Replacements in a nanobody designed against a bacterial oxidoreductase C-terminal domain-containing protein

The target is an oxidoreductase C-terminal domain-containing protein from bacteria: MPWQWSDQYDLKLQMAGIKNECDRTVLRGAPSSQRFCIFHLKEDRLHCVEAINSPQEFASGKQFIAAGARIDVERLGNPAVPLNDAIA

The starting nanobody, numbered sequentially along its chain like the target, is: QVQLQESGGGLVQAGGSLRLSCAASGRGLNFLLMGWFRQAPGKEREFVAAVEWEKGFTYYADSVKGRFTISRDNAKNTVFLQMNSLKPEDTAVYYCAGYDYLTRGSDNYVRLYWGKGTQVTVSS

Structure prediction before any mutation:
């Protein structure tokens, strides 16, 4: 079975916040890249970040959660927009 | 071990429809996402659609928006791809993917699983 174990990919996950009762999720980044985030929002405020191999976005997500920052959802989902520019 | 089993591929004329299914089996399944990727001859594997597992929010590649619909049945750990208005450009091997939560020691991971793929061929 030499090849099968080398094809399993464990992607590092960093999580902060609580995703219960969130009313929207936003995907940032391409799942095909194995580097992406899922952001969980309630009423346009970030409540949880799940970051896959994305430590800088995880750190920013924690700051947004702590600050109660209001989020521009369209900018958050666009990886060409710097993450700090998604704060309203 | 997690296994992903695709079904529903085949040959269809342009303008037609197909419905793909992918059933996940294994112990302790807890998905972040399940979805579909495709690979045409001579091209890189590309994202098609995904569903966030807990709440069912969906994501689509621009090339399939409005034509494809992803859905899921949580109780059966199964994801579906309804493909309407098929074009020859949709010809590819379609792969199911599952992103399963995994904790190892004090660290958290997502383990990525792939199905073996199902061929979709759209003739003009």
């Amino acid at each position: 079975m030499p090849w099968q174990w080398s094809d399993q990919y464990d992607l590092k996950l960093q999580m902060a916040g609580i995703k219960n009762e969130c009313d929207r999720t936003v995907l940032r980044g391409a799942p095909s890249s194995q580097r992406f985030c899922i952001f969980h929002l309630k009423e346009d405020r970030l409540h949880c970040v799940e970051a896959i191999n994305s430590p800088q976005e995880f750190a920013s997500g924690k700051q947004f959660i702590a600050a109660g920052a209001r989020i521009d959802v369209e900018r958050l989902g666009n990886p060409a927009v710097p993450l700090n520019d998604a704060i309203a | 071990q997690v296994q992903l089993q695709e079904s529903g591929g085949g040959l269809v004329q342009a303008g037609g429809s197909l419905r793909l299914s992918c059933a996940a089996s294994g112990r302790g399944l807890n998905f972040l996402l399940m979805g579909w990727f495709r690979q045409a001859p001579g091209k890189e594997r590309e994202f098609v659609a995904a569903v966030e597992w807990e709440k069912g929010f969906t994501y689509y590649a621009d090339s399939v928006k409005g034509r494809f619909t992803i859905s899921r049945d949580n109780a059966k750990n199964t994801v579906f791809l309804q493909m309407n208005s098929l074009k020859p450009e949709d010809t590819a091997v379609y792969y199911c993917a599952g992103y399963d939560y995994l904790t190892r020691g004090s660290d958290n991971y997502v383990r990525l699983y792939w199905g073996k793929g199902t061929q979709v061929t759209v003739s003009s």

All structures and binding outcomes described here come from computation, and none has been measured.

The first mutant carries L32->R in CDR1, and the predicted effect is strongly negative. The binder's leucine rests against the target's I38 and I52. Arginine gives up these nonpolar contacts and brings a positive charge near the target's K19, so lost packing and repulsion probably both contribute. The starting design remains the running best.

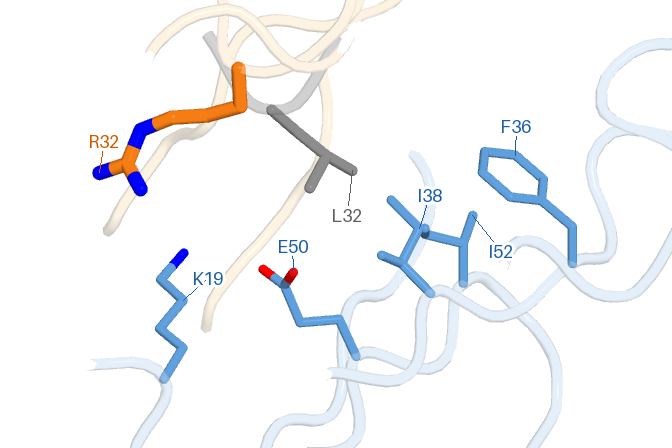
L32->R near target K19, I38 and I52, with the old side chain in gray, the new one in orange and target residues in blue. Dashes in these pictures mark polar contacts in a single prediction; the text counts only contacts that most of the models share.

With Y109->L in CDR3, the modelled interaction gets weaker. The tyrosine lies along the target's D10, L11 and K12, whereas leucine only grazes that stretch. A smaller aliphatic side chain seems unable to cover the surface as the ring does, and the replacement is dropped.

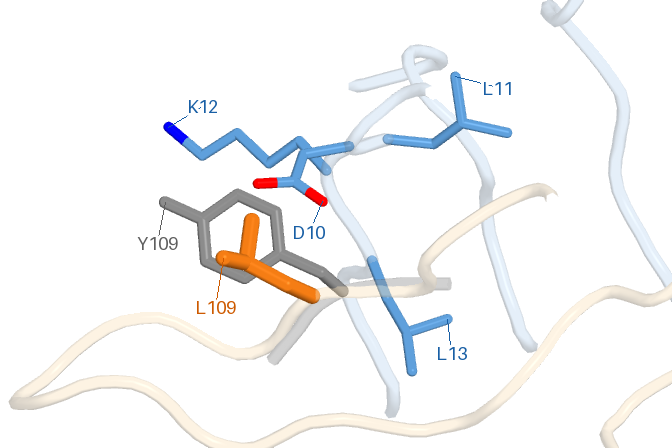
Y109->L beside target D10, L11, K12 and L13.

Y109->D, at the same position, also has a negative predicted effect. Aspartate forms a salt bridge with the target's K12, but it sits near the negatively charged target D10 and no longer lies against L11. The new ion pair apparently cannot make up for the missing ring and the nearby repulsion, so tyrosine stays.

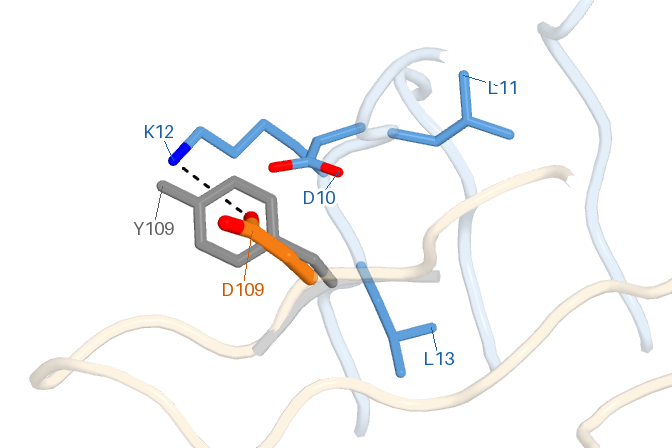
Y109->D with target residues D10 to L13.

The CDR2 mutant E52->I + F57->T makes the modelled interaction stronger. The binder's E52 only brushes the target's H40, while isoleucine settles against the target's I38, a natural partner for a nonpolar side chain. Threonine at 57 trades the phenylalanine's contact with target D23, R24 and T25 for a light touch on T25. The binder's Y59 also moves its hydrogen bond from target T25 to the backbone of L27. Neither replacement can be credited alone, and both enter the running best.

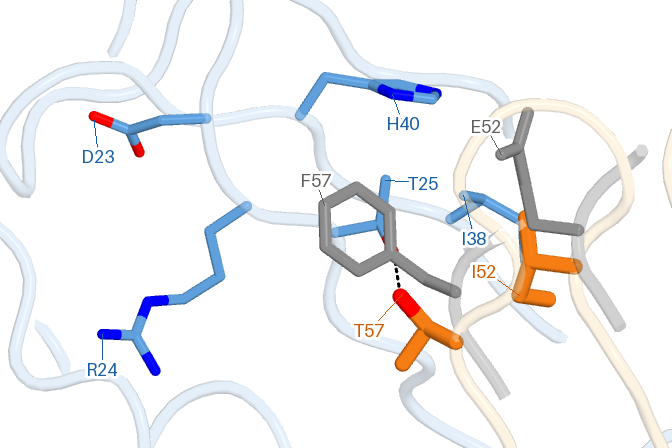
E52->I + F57->T with target D23, R24, T25, I38 and H40.

For Y101->R in CDR3, the predicted effect is positive. The tyrosine touches the target's L13 and E50 and hydrogen bonds to K19 and E50. Arginine keeps the L13 contact and forms a salt bridge with E50, which plausibly outweighs the cost of approaching the positively charged K19. The binder's L32 also gains contact with target E50. This mutant becomes the running best.

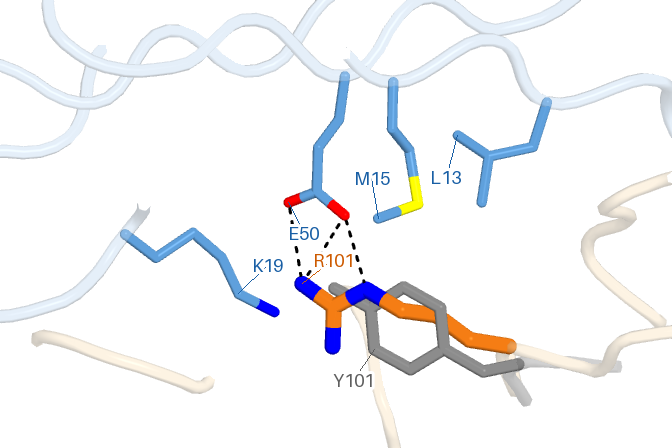
Y101->R among target L13, M15, K19 and E50.

Y59->F + R101->K weakens the modelled interaction. In CDR2, phenylalanine lies along target T25, V26 and L27 but lacks the hydroxyl that bonds to the L27 backbone. The lysine stays near target L13 and K19 without bridging to E50 in this model. Either lost polar contact could account for the decline, and the running best keeps Y59 and R101.

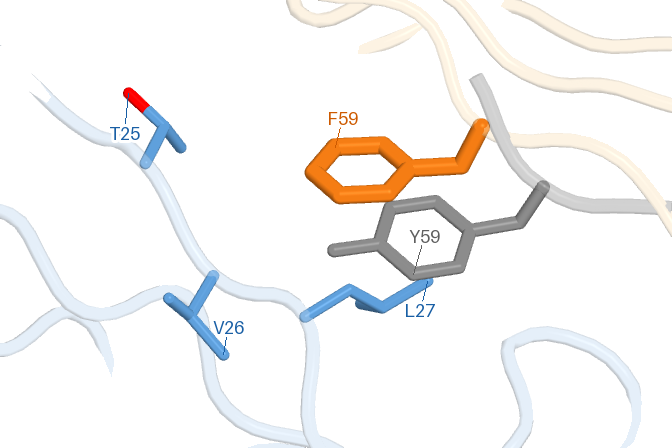
Y59->F alongside target T25, V26 and L27.

The CDR3 replacement Y99->P leaves the modelled interaction much weaker. In the running best, this tyrosine hydrogen bonds to the backbone of target P31 and presses against P31 and F36. Proline scarcely reaches F36, and the binder's L32 also loses its contacts with target F36, I38 and E50. The ring may therefore help seat CDR1 as well, though proline could also distort the loop backbone. The mutant is discarded.

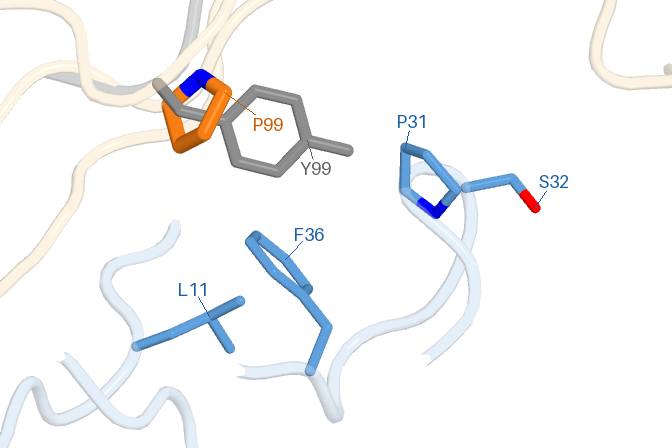
Y99->P with target L11, P31, S32 and F36.

Combining E54->Q + Y109->E + V110->L gives a large negative predicted effect. Glutamine in CDR2 loses the glutamate's salt bridge to target K19 and its contact with H40. At 109, where tyrosine now touches the target only lightly, glutamate places a negative charge near target D10. Leucine at 110 preserves the backbone hydrogen bond to target L11 and the contacts with L13 and I52, and adds packing against L11. The charge changes are the likelier causes, although none is isolated, and nothing is carried forward.

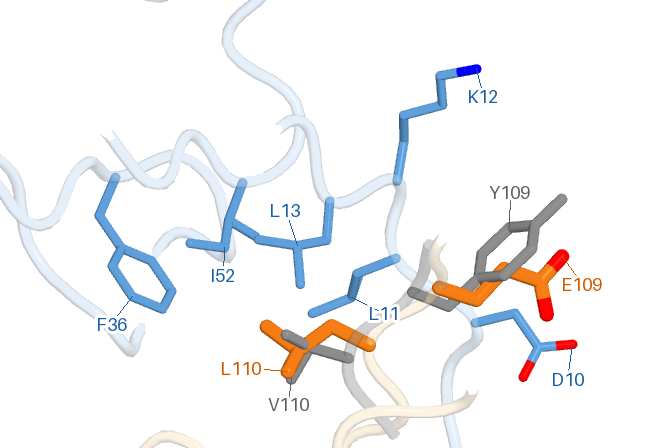
Y109->E + V110->L with target D10 to L13, F36 and I52.

Under T57->V + Y109->S, the modelled interaction gets far weaker. The binder's T57 hydrogen bonds to target T25 in the running best, which the similarly shaped valine cannot do. Serine at 109, like the tyrosine, only skims the target around D10 and L11. These modest contact changes do not fully explain so large a decline. Both replacements are rejected.

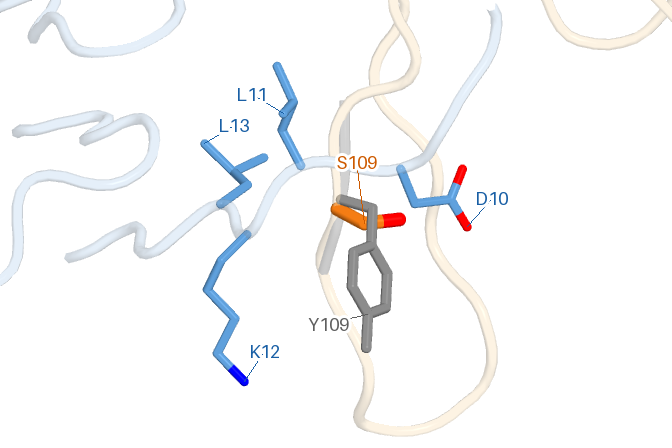
Y109->S next to target D10, L11, K12 and L13.

The predicted effect of Y99->N + L112->I, both in CDR3, is strongly negative. Asparagine is polar but short, so it misses the target's P31 backbone and makes only marginal contact with F36. Isoleucine keeps the backbone hydrogen bond to target Y9 while its side chain shifts from Y9 to L11. Given the proline result, loss of the tyrosine is the more probable cause. The running best is unchanged.

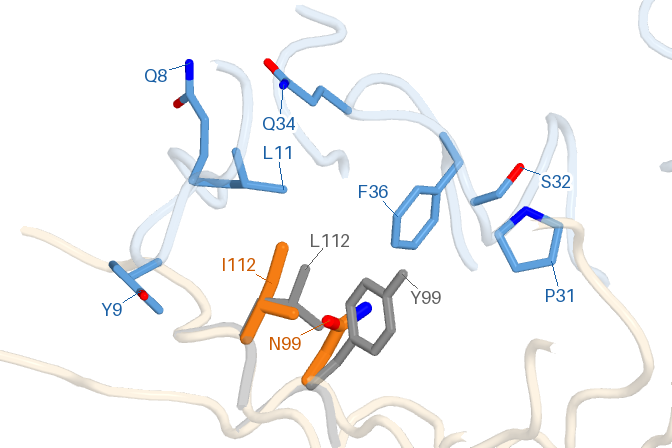
Y99->N + L112->I with target Y9, L11, P31 and F36.

K55->G in CDR2 yields a weaker modelled interaction. The lysine hydrogen bonds to the backbone of target C22 and lies across D23 and T25, whereas glycine has no lasting contact. The neighbouring binder E54 gains a hydrogen bond involving the backbone with target T25, but this seems insufficient to replace a side chain at 55. Glycine is not adopted.

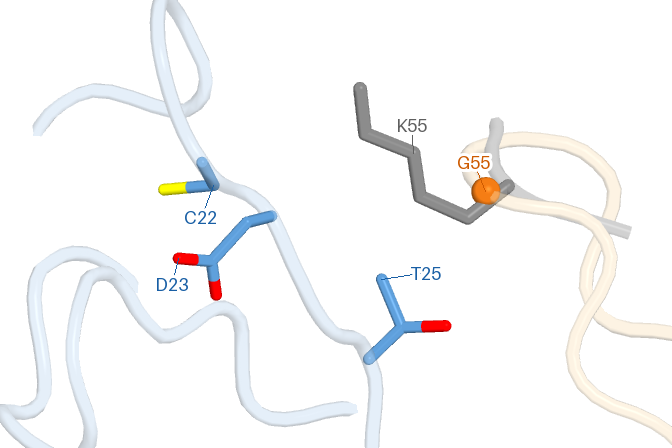
K55->G facing target C22, D23 and T25.

With N108->L in CDR3, the modelled interaction is essentially unchanged. Both residues touch the target's L13 and pair with it through a backbone-to-backbone hydrogen bond. That bond does not require a particular side chain, which may explain the tolerance. The running best retains asparagine.

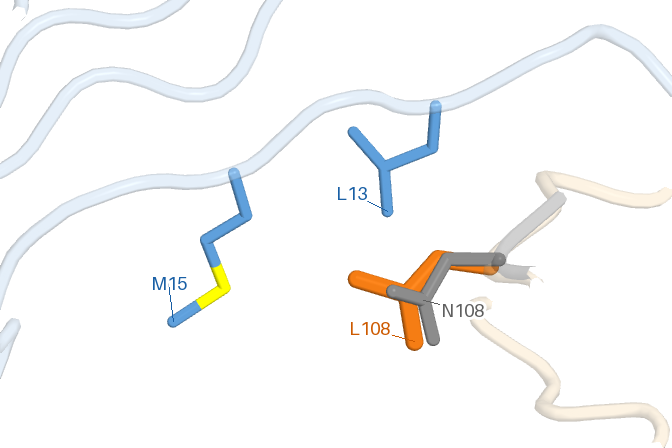
N108->L near target L13 and M15.

The mutant I52->G + Y113->K has a negative predicted effect. Glycine removes the binder's packing against target T25 and I38, and the binder's Y59 loses its hydrogen bond to the target L27 backbone. In CDR3, Y113 has only a glancing contact with target Q8, and lysine has no persistent one. The gap at 52 is thus the more plausible explanation, and neither replacement is kept.

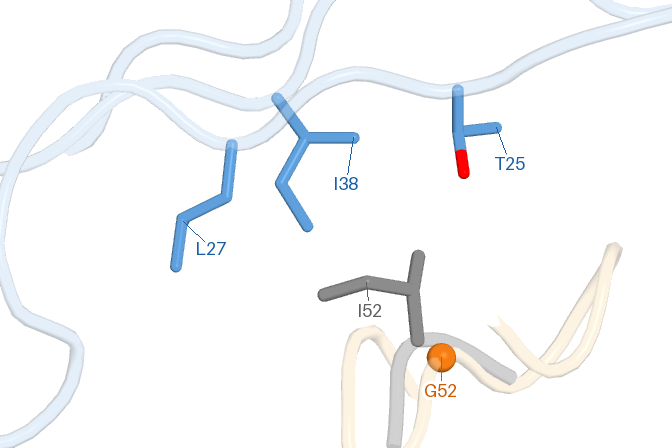
I52->G opposite target T25, L27 and I38.

Y99->D + R101->K weakens the modelled interaction greatly. Aspartate leaves target P31 and F36 without a partner at 99. This time the lysine does bridge to target E50 and reproduces the arginine's other contacts, showing that either basic residue can form the ion pair. The evidence again points toward the missing tyrosine, and the mutant is set aside.

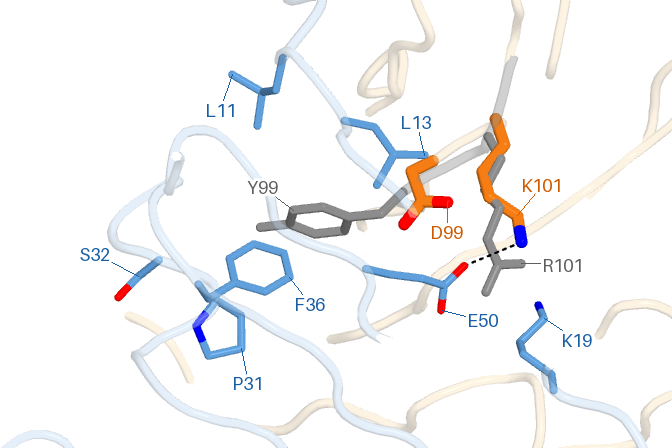
Y99->D + R101->K with target K19, P31, F36 and E50.

For the CDR3 pair R104->L + L112->F, the predicted effect is negative. Leucine at 104 forfeits the salt bridge to target D10 and finds no stable contact in exchange. Phenylalanine at 112 keeps both the backbone hydrogen bond and the side-chain contact with target Y9. The lost ion pair is a reasonable suspect, though the binder's R45 and W114 also part from target W3. The running best stands.

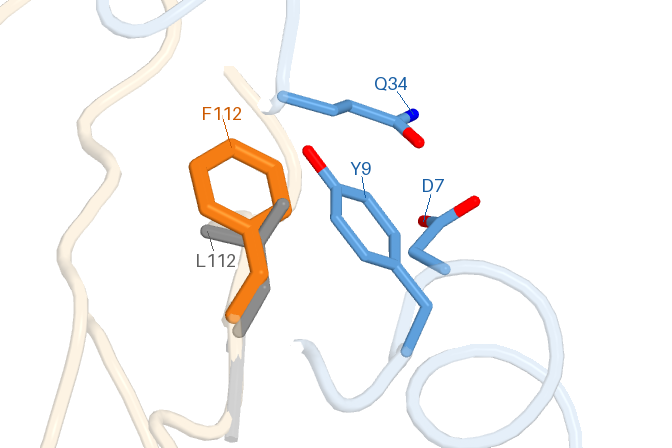
L112->F with target D7, Y9 and Q34.

With L32->Y + E54->M, the modelled interaction becomes much weaker. Tyrosine stays against target I38, E50 and I52 and adds a hydrogen bond to E50, but loses F36. Methionine abandons both the salt bridge to target K19 and the contact with H40, and neighbouring CDR2 contacts with target C22 and T25 loosen. As in the glutamine mutant, removing the acid at 54 accompanies a large decline, but the bulkier residue at 32 may share responsibility. Neither is retained.

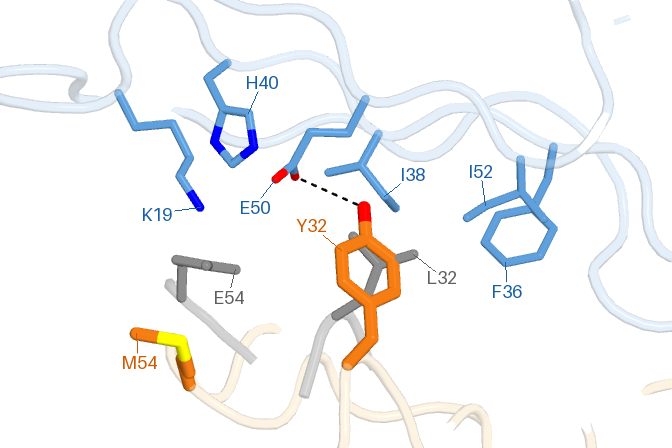
L32->Y + E54->M with target K19, F36, I38, H40, E50 and I52.

Y99->V + R111->K produces a strongly negative predicted effect. Valine loses target P31 and F36 and only brushes Y9. At CDR3 position 111, arginine touches target Q8 and forms a salt bridge with D10, whereas lysine, despite its equal charge, makes only faint contact with Y9 and D10. Both losses may matter, and the running best keeps its residues.

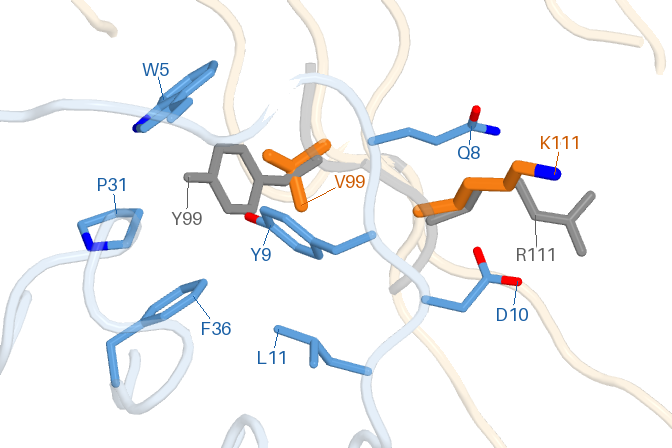
Y99->V + R111->K with target Q8, Y9, D10, P31 and F36.

The predicted effect of E54->D + K55->T + L102->I is positive. Aspartate preserves the salt bridge to target K19 and the H40 contact, and like glutamate it remains near the acidic target E50. Threonine exchanges the lysine's contacts with target C22 and D23 for packing against R24 and T25, with a hydrogen bond to T25. In CDR3, isoleucine lightly touches target D10, where leucine had no consistent contact. The shorter CDR2 side chains may fit this surface more closely, but the contributions cannot be separated. All three join the running best.

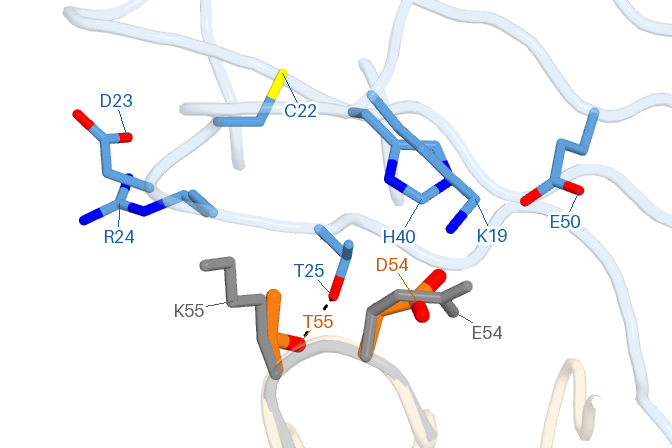
E54->D + K55->T with target K19, C22 to T25, H40 and E50.

R101->G makes the modelled interaction far weaker. Glycine loses the salt bridge to target E50 and has no enduring contact, while the binder's L32 and L33 both shift away from target F36. Relief from repulsion by target K19 apparently counts for little against these losses, and extra loop flexibility may add to the cost. Arginine is retained.

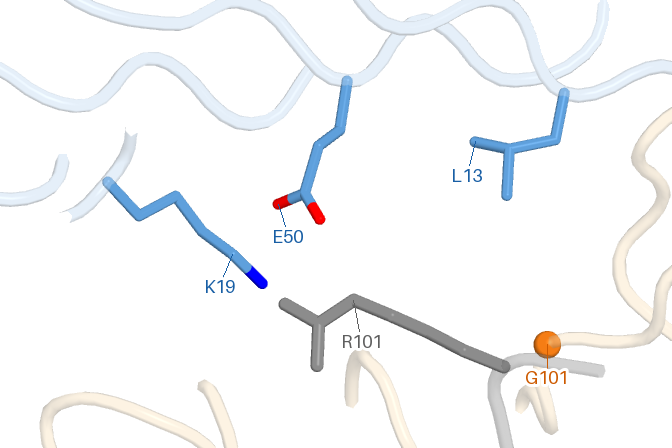
R101->G with target L13, K19 and E50.

The overall best design carries E52->I + E54->D + K55->T + F57->T + Y101->R + L102->I. Its modelled interaction is much stronger than that of the starting design, and its interface is predicted with confidence.

Its sequence is: QVQLQESGGGLVQAGGSLRLSCAASGRGLNFLLMGWFRQAPGKEREFVAAVIWDTGTTYYADSVKGRFTISRDNAKNTVFLQMNSLKPEDTAVYYCAGYDRITRGSDNYVRLYWGKGTQVTVSS

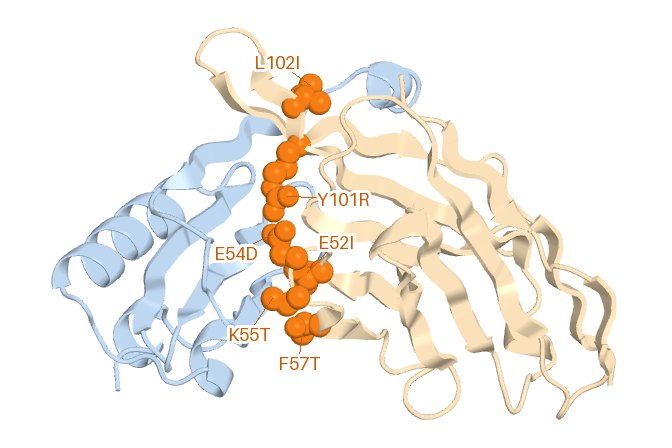
The whole final complex, with the target in pale blue, the binder in pale orange and side chains that differ from the start as orange spheres.

The predictions favor a binder that covers the target's hydrophobic patch of F36, I38 and I52 with aliphatic side chains, here binder L32, I52 and V110. They consistently favor tyrosine at binder position 99, where the ring meets target F36 and the hydroxyl reaches the P31 backbone. Binder N108 and V110 pair through their backbones with target L13 and L11, and position 108 accepts leucine as well. Tyrosine is preferred at 109, although its contacts only partly explain why.

Around this core, the predictions favor matched charges: an acid at binder 54 for target K19, arginine at 101 for target E50, and arginines at 104 and 111 for target D10. Along the target strand from R24 to L27, they favor the hydroxyl-bearing binder residues T55, T57 and Y59. Of these preferences, those at 54, 57, 59, 104 and 111 rest on combined mutants and are less certain. The changes to avoid, by prediction, are arginine at binder 32, an acid at 109, a smaller residue at 99, loss of the charge at 54, and glycine at 52, 55 or 101.